# Mutating a nanobody against a DUF3303 protein

The target is a DUF3303 domain-containing protein from Desulfobacterales bacterium SG8_35_2: MLFLCYWELNENMPSIQHMGVAKMLTEAGLFPPPGVEMIRFDKTPSNWGVTVFKADSVEAATSLIGMWRVAAPGFFKKVKMSPAMPVKESAALGAKLYKSIKEAEAQMKQKEAAPAK

The starting binder is a 124-residue nanobody: QVQLQESGGGLVQAGGSLRLSCAASEHFIFFRVYGWFRQAPGKEREFVAAIDISGRSTYYADSVKGRFTISRDNAKRTQYLQMSSLKPEDTAVYYCAAGRRSKGVDSPERYNYWGQGTQVTVSS

Co-folded model of the target and the binder:
């Protein structure tokens, strides 16, 4: 399952502390967590970034962000994470739903237009 | 850009031992698994061993189980293959590899980064 994650580092935490947490989690073999396949891990000059990844479960996805919070409370100023789908798949789903709903509406109109007499 | 470099290959007599090393040029946070593959002339590349980033989950091809040991030092970004009781059949170019997934570790398609290879020759 694909996930998108937006995060902002807490600017009240020194950068060397951010780096120290990253080093510790990596050297301990904790990050990335089991059940996660990292696709993107990009940070901007403005101390926010994005992580794009696949996860086998909500637990695996939660671990991706949660281990940083456990290792250093206040590591992030903000985190927003959600499962996602490619835009093409979302559009195809919308077309499928539209067709199903229009068929249902036509059936209801047919029932209303042909009352028993 | 991450580069993998093998070292420690060479010529050894049957029954001997070698230790291969594979060092990464820089840290890459996406890796979940590290592996060794080998390829003999005229044969397809075959799985030898793999280790996950925790260092506790190890995997071996049946042909090397009990003779080869894989290990990893995350701080040095280096993985090791200790080869013992070497046989002429172990003669091959050995490649280290790194991948983003810990499933299908015996499949070369699961590995995104590869070294250049180091020759191991086991004489009778």
């Amino acid at each position: 399952m694909l996930f998108l994650c937006y995060w902002e580092l807490n600017e009240n935490m020194p950068s060397i502390q951010h780096m120290g947490v990253a080093k510790m989690l990596t050297e301990a073999g904790l990050f990335p967590p089991p059940g996660v396949e990292m696709i993107r891990f990009d940070k901007t000059p403005s101390n926010w970034g994005v992580t794009v990844f696949k996860a086998d479960s909500v637990e695996a996805a939660t671990s991706l962000i949660g281990m940083w919070r456990v290792a250093a409370p206040g590591f992030f100023k903000k985190v927003k994470m959600s499962p996602a789908m490619p835009v093409k798949e979302s559009a195809a789903l919308g077309a499928k739903l539209y067709k199903s709903i229009k068929e249902a509406e036509a059936q209801m109109k047919q029932k209303e237009a042909a009352p028993a007499k | 850009q991450v580069q993998l470099q093998e070292s420690g290959g060479g010529l050894v007599q049957a029954g001997g031992s070698l230790r291969l090393s594979c060092a990464a040029s820089e840290h890459f946070i996406f890796f979940r698994v590290y592996g060794w593959f080998r390829q003999a002339p005229g044969k397809e590349r075959e799985f030898v061993a793999a280790i996950d980033i925790s260092g506790r989950s190890t995997y071996y091809a049946d042909s090397v189980k009990g003779r080869f040991t894989i290990s990893r030092d995350n701080a040095k970004r280096t993985q090791y293959l200790q080869m013992s009781s070497l046989k002429p059949e172990d003669t091959a170019v050995y490649y280290c590899a790194a991948g983003r997934r810990s499933k299908g570790v015996d499949s070369p398609e699961r590995y995104n980064y590869w070294g250049q290879g180091t020759q191991v020759t086991v004489s009778s």

The site on the target runs from a helix carrying Thr26 and Glu27, through a loop with Gly29, Phe31 and Pro32 to Pro34, into a strand spanning Val36 to Phe41. The nanobody reaches it with all three binding loops (CDRs) and a little framework. Numbering is sequential along each chain, not by an antibody scheme.

Each reported effect rests on a predicted structure, so structures and outcomes alike are computed, not measured. Every trial mutates the best design so far, called the parent.

## Trial 1: I29R/I53W

In CDR1, Ile29 rests against the target's Phe31 and Phe41; in CDR2, Ile53 meets the target's Gly29. With I29R/I53W in place, the binder is predicted to fall far below the parent. No reliable pose emerges. Charge against aromatic rings, or added bulk against the loop, could be responsible.

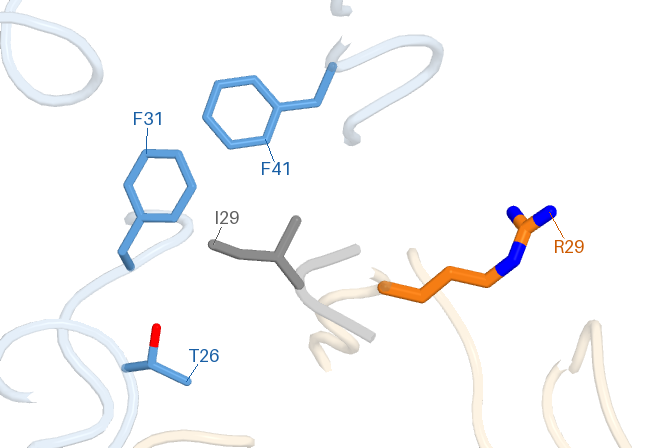
I29R on the parent's pose near the target's Phe31 and Phe41, with the old side chain gray, the new one orange and target residues blue. Each close-up shows one of several predicted models, with close polar atoms joined by dashes; only those that persist from model to model count as bonds in the text.

## Trial 2: I29T/S54P

Ile29 leaves the same aromatic pair, and Ser54 in CDR2 only grazes the target's Gly29. If I29T/S54P is introduced, predicted binding weakens sharply, and the pose becomes uncertain. Threonine offers less hydrophobic surface, while proline may distort CDR2.

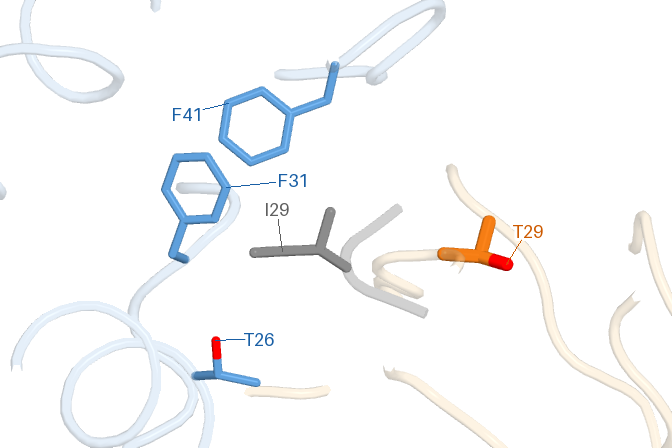
I29T on the parent's pose, beside the target's Thr26, Phe31 and Phe41.

## Trial 3: I53D/R100N

Ile53 lies against the target's Gly29, and Arg100 in CDR3 hydrogen-bonds to the backbone of its Met38. The prediction flags I53D/R100N as much looser than the parent. Without a dependable pose the cause is open, though asparagine may be too short to reach the strand.

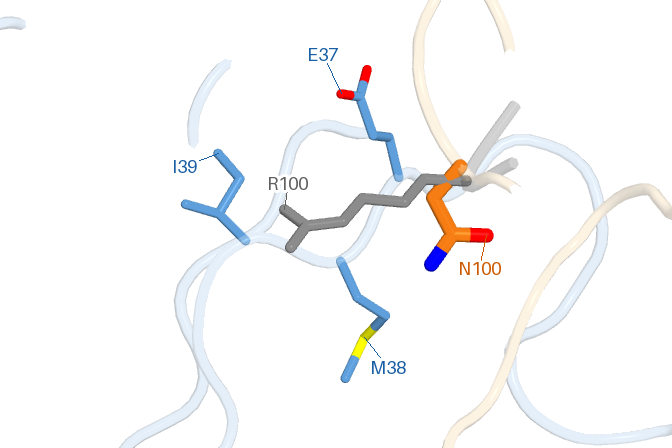
R100N on the parent's pose, near the target's Glu37, Met38 and Ile39.

## Trial 4: F30D/R32Q

In CDR1, Phe30 covers the target's Met38 through Phe41, and Arg32 lies along its three prolines. With F30D/R32Q, the binder is predicted to underperform the parent badly and has no convincing placement. Aspartate on a largely hydrophobic patch is a plausible cost, though shortening Arg32 may also matter.

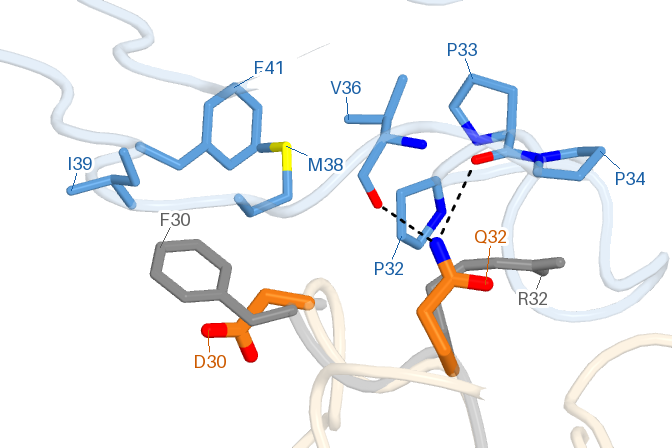
F30D/R32Q by the target's Pro32 to Pro34, Met38 and Phe41.

## Trial 5: S54Y

Ser54 just brushes the target's Gly29. If S54Y is introduced, binding is expected to weaken greatly. The complex cannot be placed reliably, perhaps because a large ring crowds the target's loop.

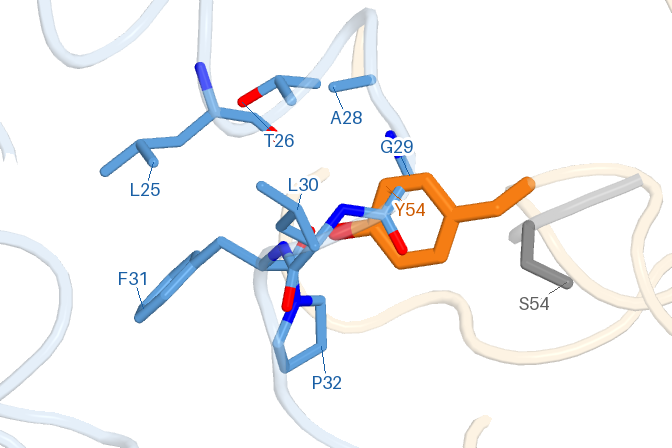
S54Y on the parent's pose, near the target's Gly29, Leu30 and Phe31.

## Trial 6: R32Y/S54D

Arg32 follows the target's prolines, while Ser54 skims its Gly29. R32Y/S54D is flagged as probably far looser than the parent. No trustworthy pose remains to distinguish losing the flexible arginine from adding an acid.

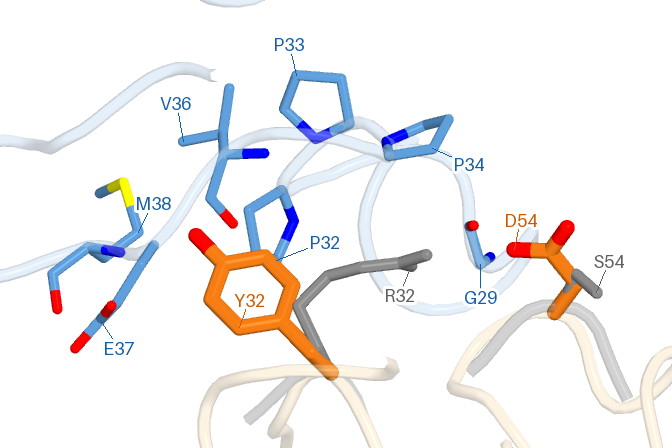
R32Y/S54D on the parent's pose, by the target's Gly29 and Pro32 to Pro34.

## Trial 7: S54M

Ser54 again gives up its faint contact with the target's Gly29. With S54M, the binder is predicted to underperform the parent, and its pose is uncertain. The drop is milder than with tyrosine, perhaps because a flexible chain is easier to accommodate.

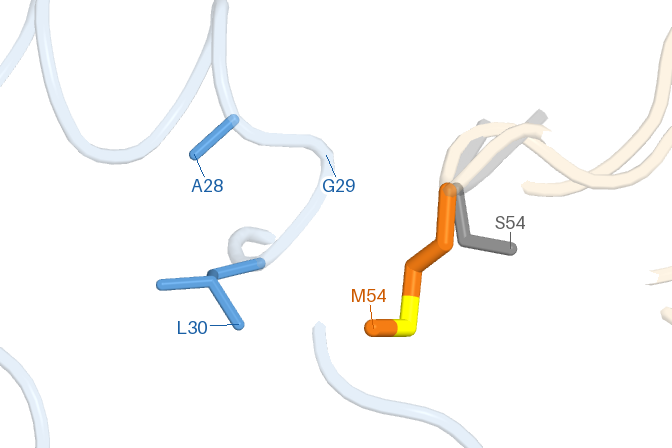
S54M beside the target's Ala28, Gly29 and Leu30.

## Trial 8: R32M

Arg32 spans the target's Pro32, Pro33 and Pro34. If R32M is introduced, predicted binding weakens. Met32 reaches only Pro32, which the binder's Ile53 now also touches. Arginine's reach and polar tip seem to suit this loop better.

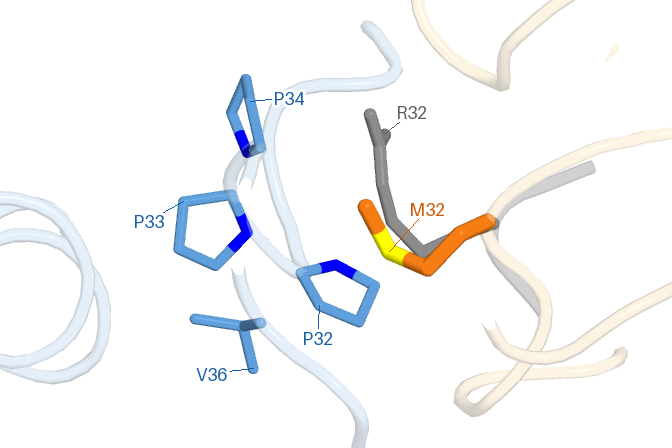
R32M against the target's Pro32 to Pro34 and Val36.

## Trial 9: F30I/R101Y

Phe30 covers the target's Met38 through Phe41, and Arg101 in CDR3 forms a salt bridge with its Glu37. F30I/R101Y comes out as probably indistinguishable from the parent, which stays. Ile30 keeps only Met38 and Phe41, while Tyr101 leans on Glu37 and hydrogen-bonds to the target's Asp56. Both changes may be tolerated, or they may offset each other.

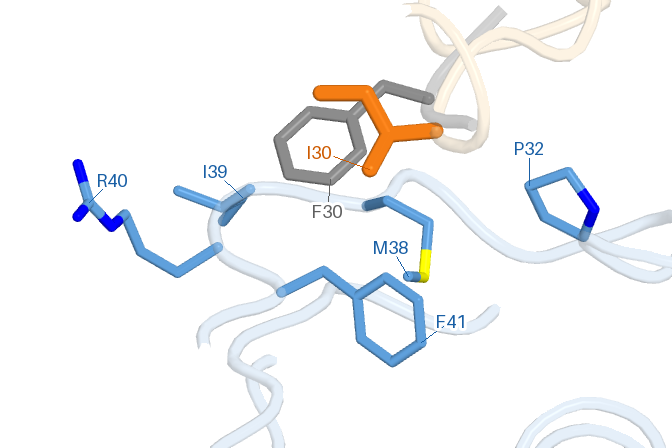
F30I over the target's Met38 to Phe41.

## Trial 10: I53R

Ile53 sits against the target's Gly29. With I53R, the binder is predicted to do far worse than the parent, with no settled pose. A long, charged side chain may fit poorly this close to the target's backbone.

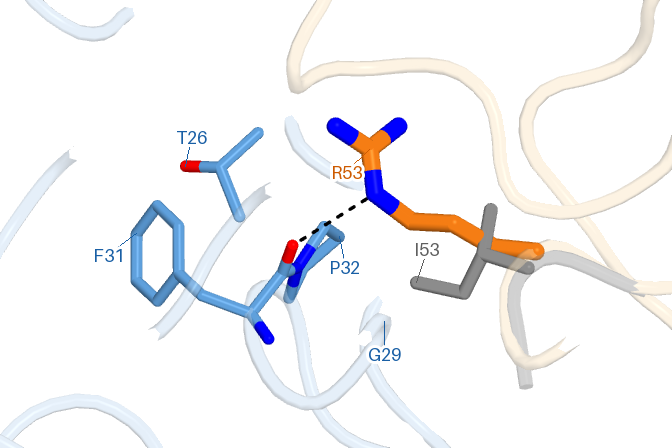
I53R near the target's Gly29, Phe31 and Pro32.

## Trial 11: R32E/S54R

Arg32 lines the target's prolines, and Ser54 hardly meets its Gly29. If R32E/S54R is introduced, predicted binding drops steeply and the pose is unreliable. Both positions have already suffered from single mutations, so either could contribute.

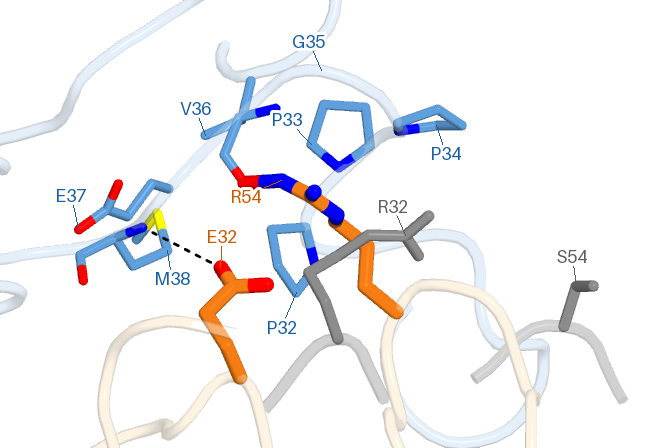
R32E/S54R near the target's Pro32 to Met38.

## Trial 12: R101K

Arg101 pairs with the target's Glu37. R101K is predicted to bind about as tightly as the parent, which is retained. Lysine keeps both the packing and the salt bridge, likely explaining the tie.

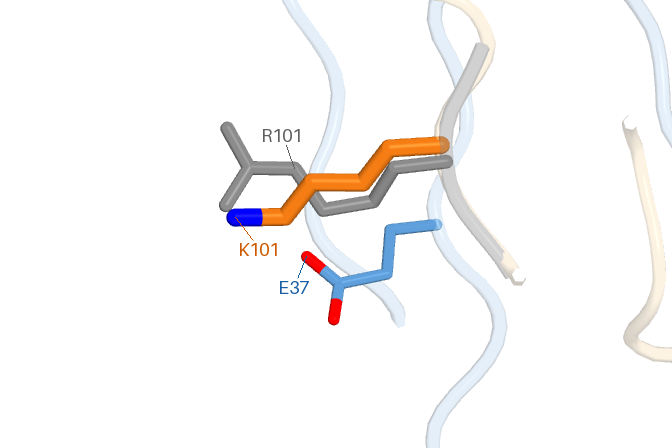
R101K beside the target's Glu37.

## Trial 13: I53N

Ile53 offers the target's Gly29 only a nonpolar contact. With I53N, the binder is predicted to outperform the parent, and it becomes the new one. Asn53 still touches Gly29 and adds a hydrogen bond to the backbone of the target's Pro32. Arg32 gains one to the Pro33 backbone, although Arg100 loses its bond to Met38. A compact amide seems well matched to the loop's exposed backbone.

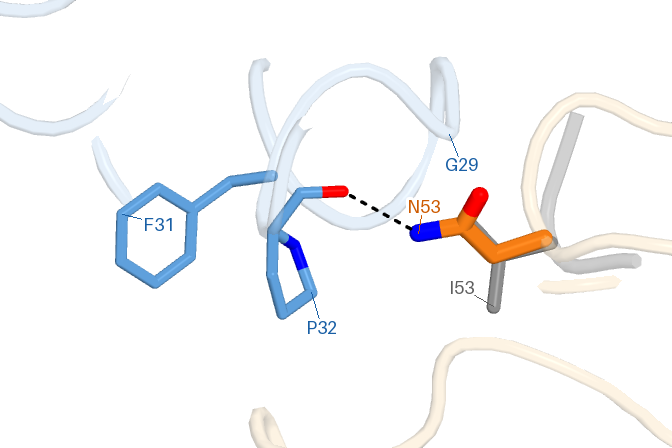
I53N by the target's Gly29, Phe31 and Pro32.

## Trial 14: F30M/N53K

Phe30 covers the target's Met38 through Phe41; Asn53 touches its Gly29 and bonds to its Pro32 backbone. If F30M/N53K is introduced, binding is expected to weaken. Met30 holds only Met38 and Phe41. Lys53 contacts Thr26 and Gly29 and bonds to the backbone of the target's Phe31.

The binder's His27 loses the target's Thr26, and Arg32 trades its Pro33 bond for contact with Pro34. Lysine's length may shift the fit, but this pair cannot separate the two mutations.

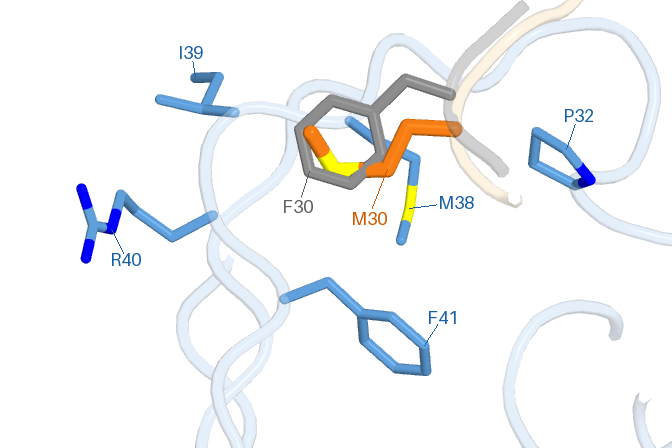
F30M near the target's Pro32 and Met38 to Phe41.

## Trial 15: F30M/F31M

Phe30 lies across the same strand, while the binder's Phe31 only grazes the target's Pro32. F30M/F31M is flagged as probably tighter than the parent and is carried forward. Met30 now keeps contact from Met38 through Phe41, Met31 stays peripheral, and Asn53 gains a bond to the backbone of the target's Phe31. Flexible side chains may let the loops settle, though neither mutation is tested alone.

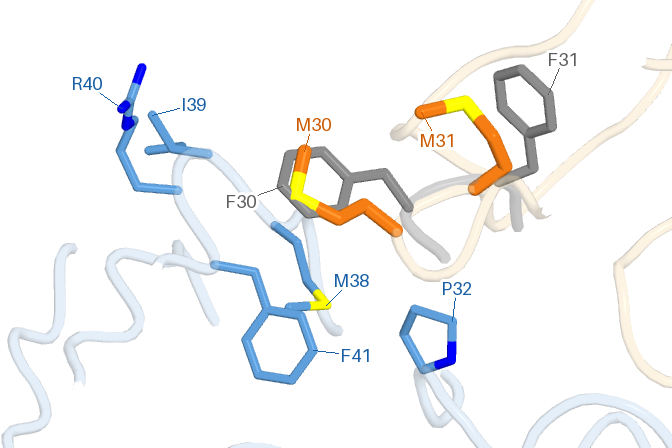
F30M/F31M beside the target's Pro32 and Met38 to Phe41.

## Trial 16: S54L/R101M

Ser54 lightly touches the target's Gly29, and Arg101 bridges to its Glu37. With S54L/R101M, the binder is predicted to underperform the parent. Leu54 reaches the target's Gly29, Leu30 and Pro34, but Met30 loses Ile39 and Asn53 loses its Phe31 bond. Met101 touches Glu37 without pairing with it. Crowding at 54 or lost polarity at 101 could explain the decline.

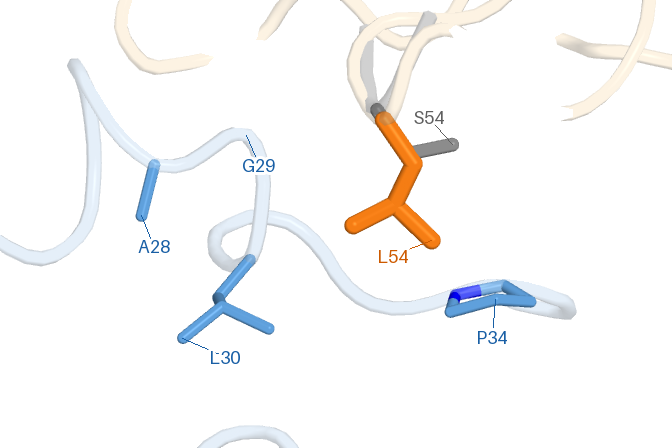
S54L among the target's Ala28, Gly29, Leu30 and Pro34.

## Trial 17: R32Y

Arg32 now rests on the target's Pro32 and Pro33 and bonds to the Pro33 backbone. If R32Y is introduced, predicted binding weakens. Tyr32 touches only Pro34, and Asn53's regained contact with Gly29 does not make up the difference. A rigid ring apparently follows this loop less well than arginine.

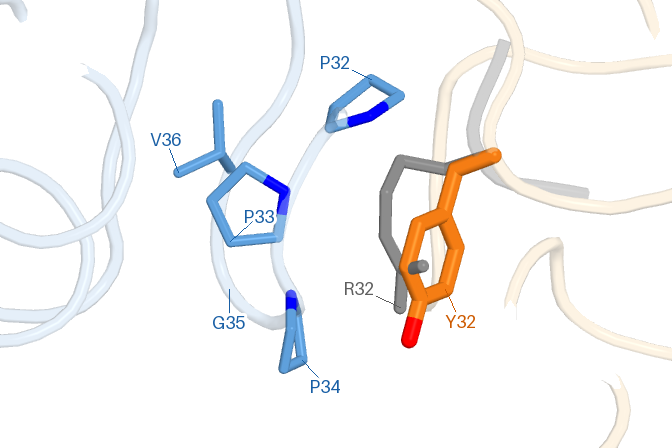
R32Y along the target's Pro32 to Val36.

## Trial 18: R101N/S102D

Arg101 holds its salt bridge to the target's Glu37, while neighboring Ser102 has no consistent target contact. R101N/S102D is predicted to bind more tightly than the parent and is kept. Asn101 touches and hydrogen-bonds to Glu37, Asp102 bonds to the backbone of the target's Gly35, and Arg32 gains a bond to the Pro32 backbone. Together these may outweigh losing the salt bridge and placing Asp102 near the target's like-charged Asp56.

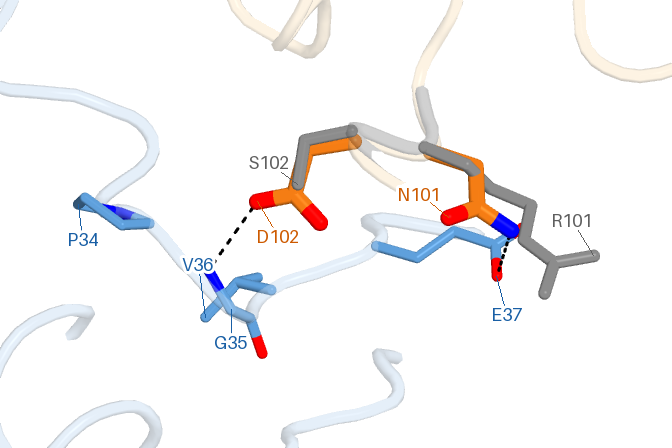
R101N/S102D by the target's Pro34 to Glu37.

## What this target wants

The best design carries F30M/F31M/I53N/R101N/S102D and is predicted to be far better than the start, with a confidently modelled interface: QVQLQESGGGLVQAGGSLRLSCAASEHFIMMRVYGWFRQAPGKEREFVAAIDNSGRSTYYADSVKGRFTISRDNAKRTQYLQMSSLKPEDTAVYYCAAGRNDKGVDSPERYNYWGQGTQVTVSS

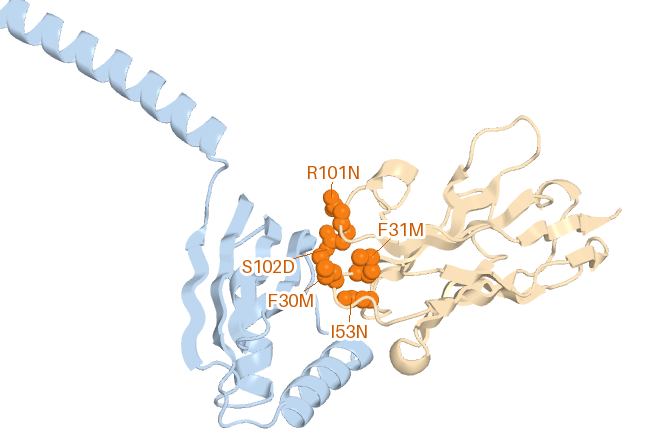
The final complex, with the target pale blue, the binder pale orange and its changed side chains as orange spheres.

The predictions favor a hydrophobic core in CDR1, with Ile29 on the target's Phe31 and Phe41, and Met30 across its Met38 through Phe41. Position 30 need not be aromatic. Around that core, they favor hydrogen bonds to the target's backbone: Arg32 to Pro32 and Pro33, Asn53 to Phe31 and Pro32, Arg100 to Met38, and Asp102 to Gly35.

Position 101 appears to suit a polar partner for the target's Glu37, without requiring a positive charge. In the final model, the binder's Lys103 also pairs with the target's Asp56, and framework residues Asn74 and Ala75 rest on its Glu27; these three binder positions remain untested.

The predictions argue against replacing Arg32, putting a long, charged side chain at 53, or enlarging Ser54. Polar replacements at 29 and an acid at 30 also look risky, though they appear only alongside other mutations.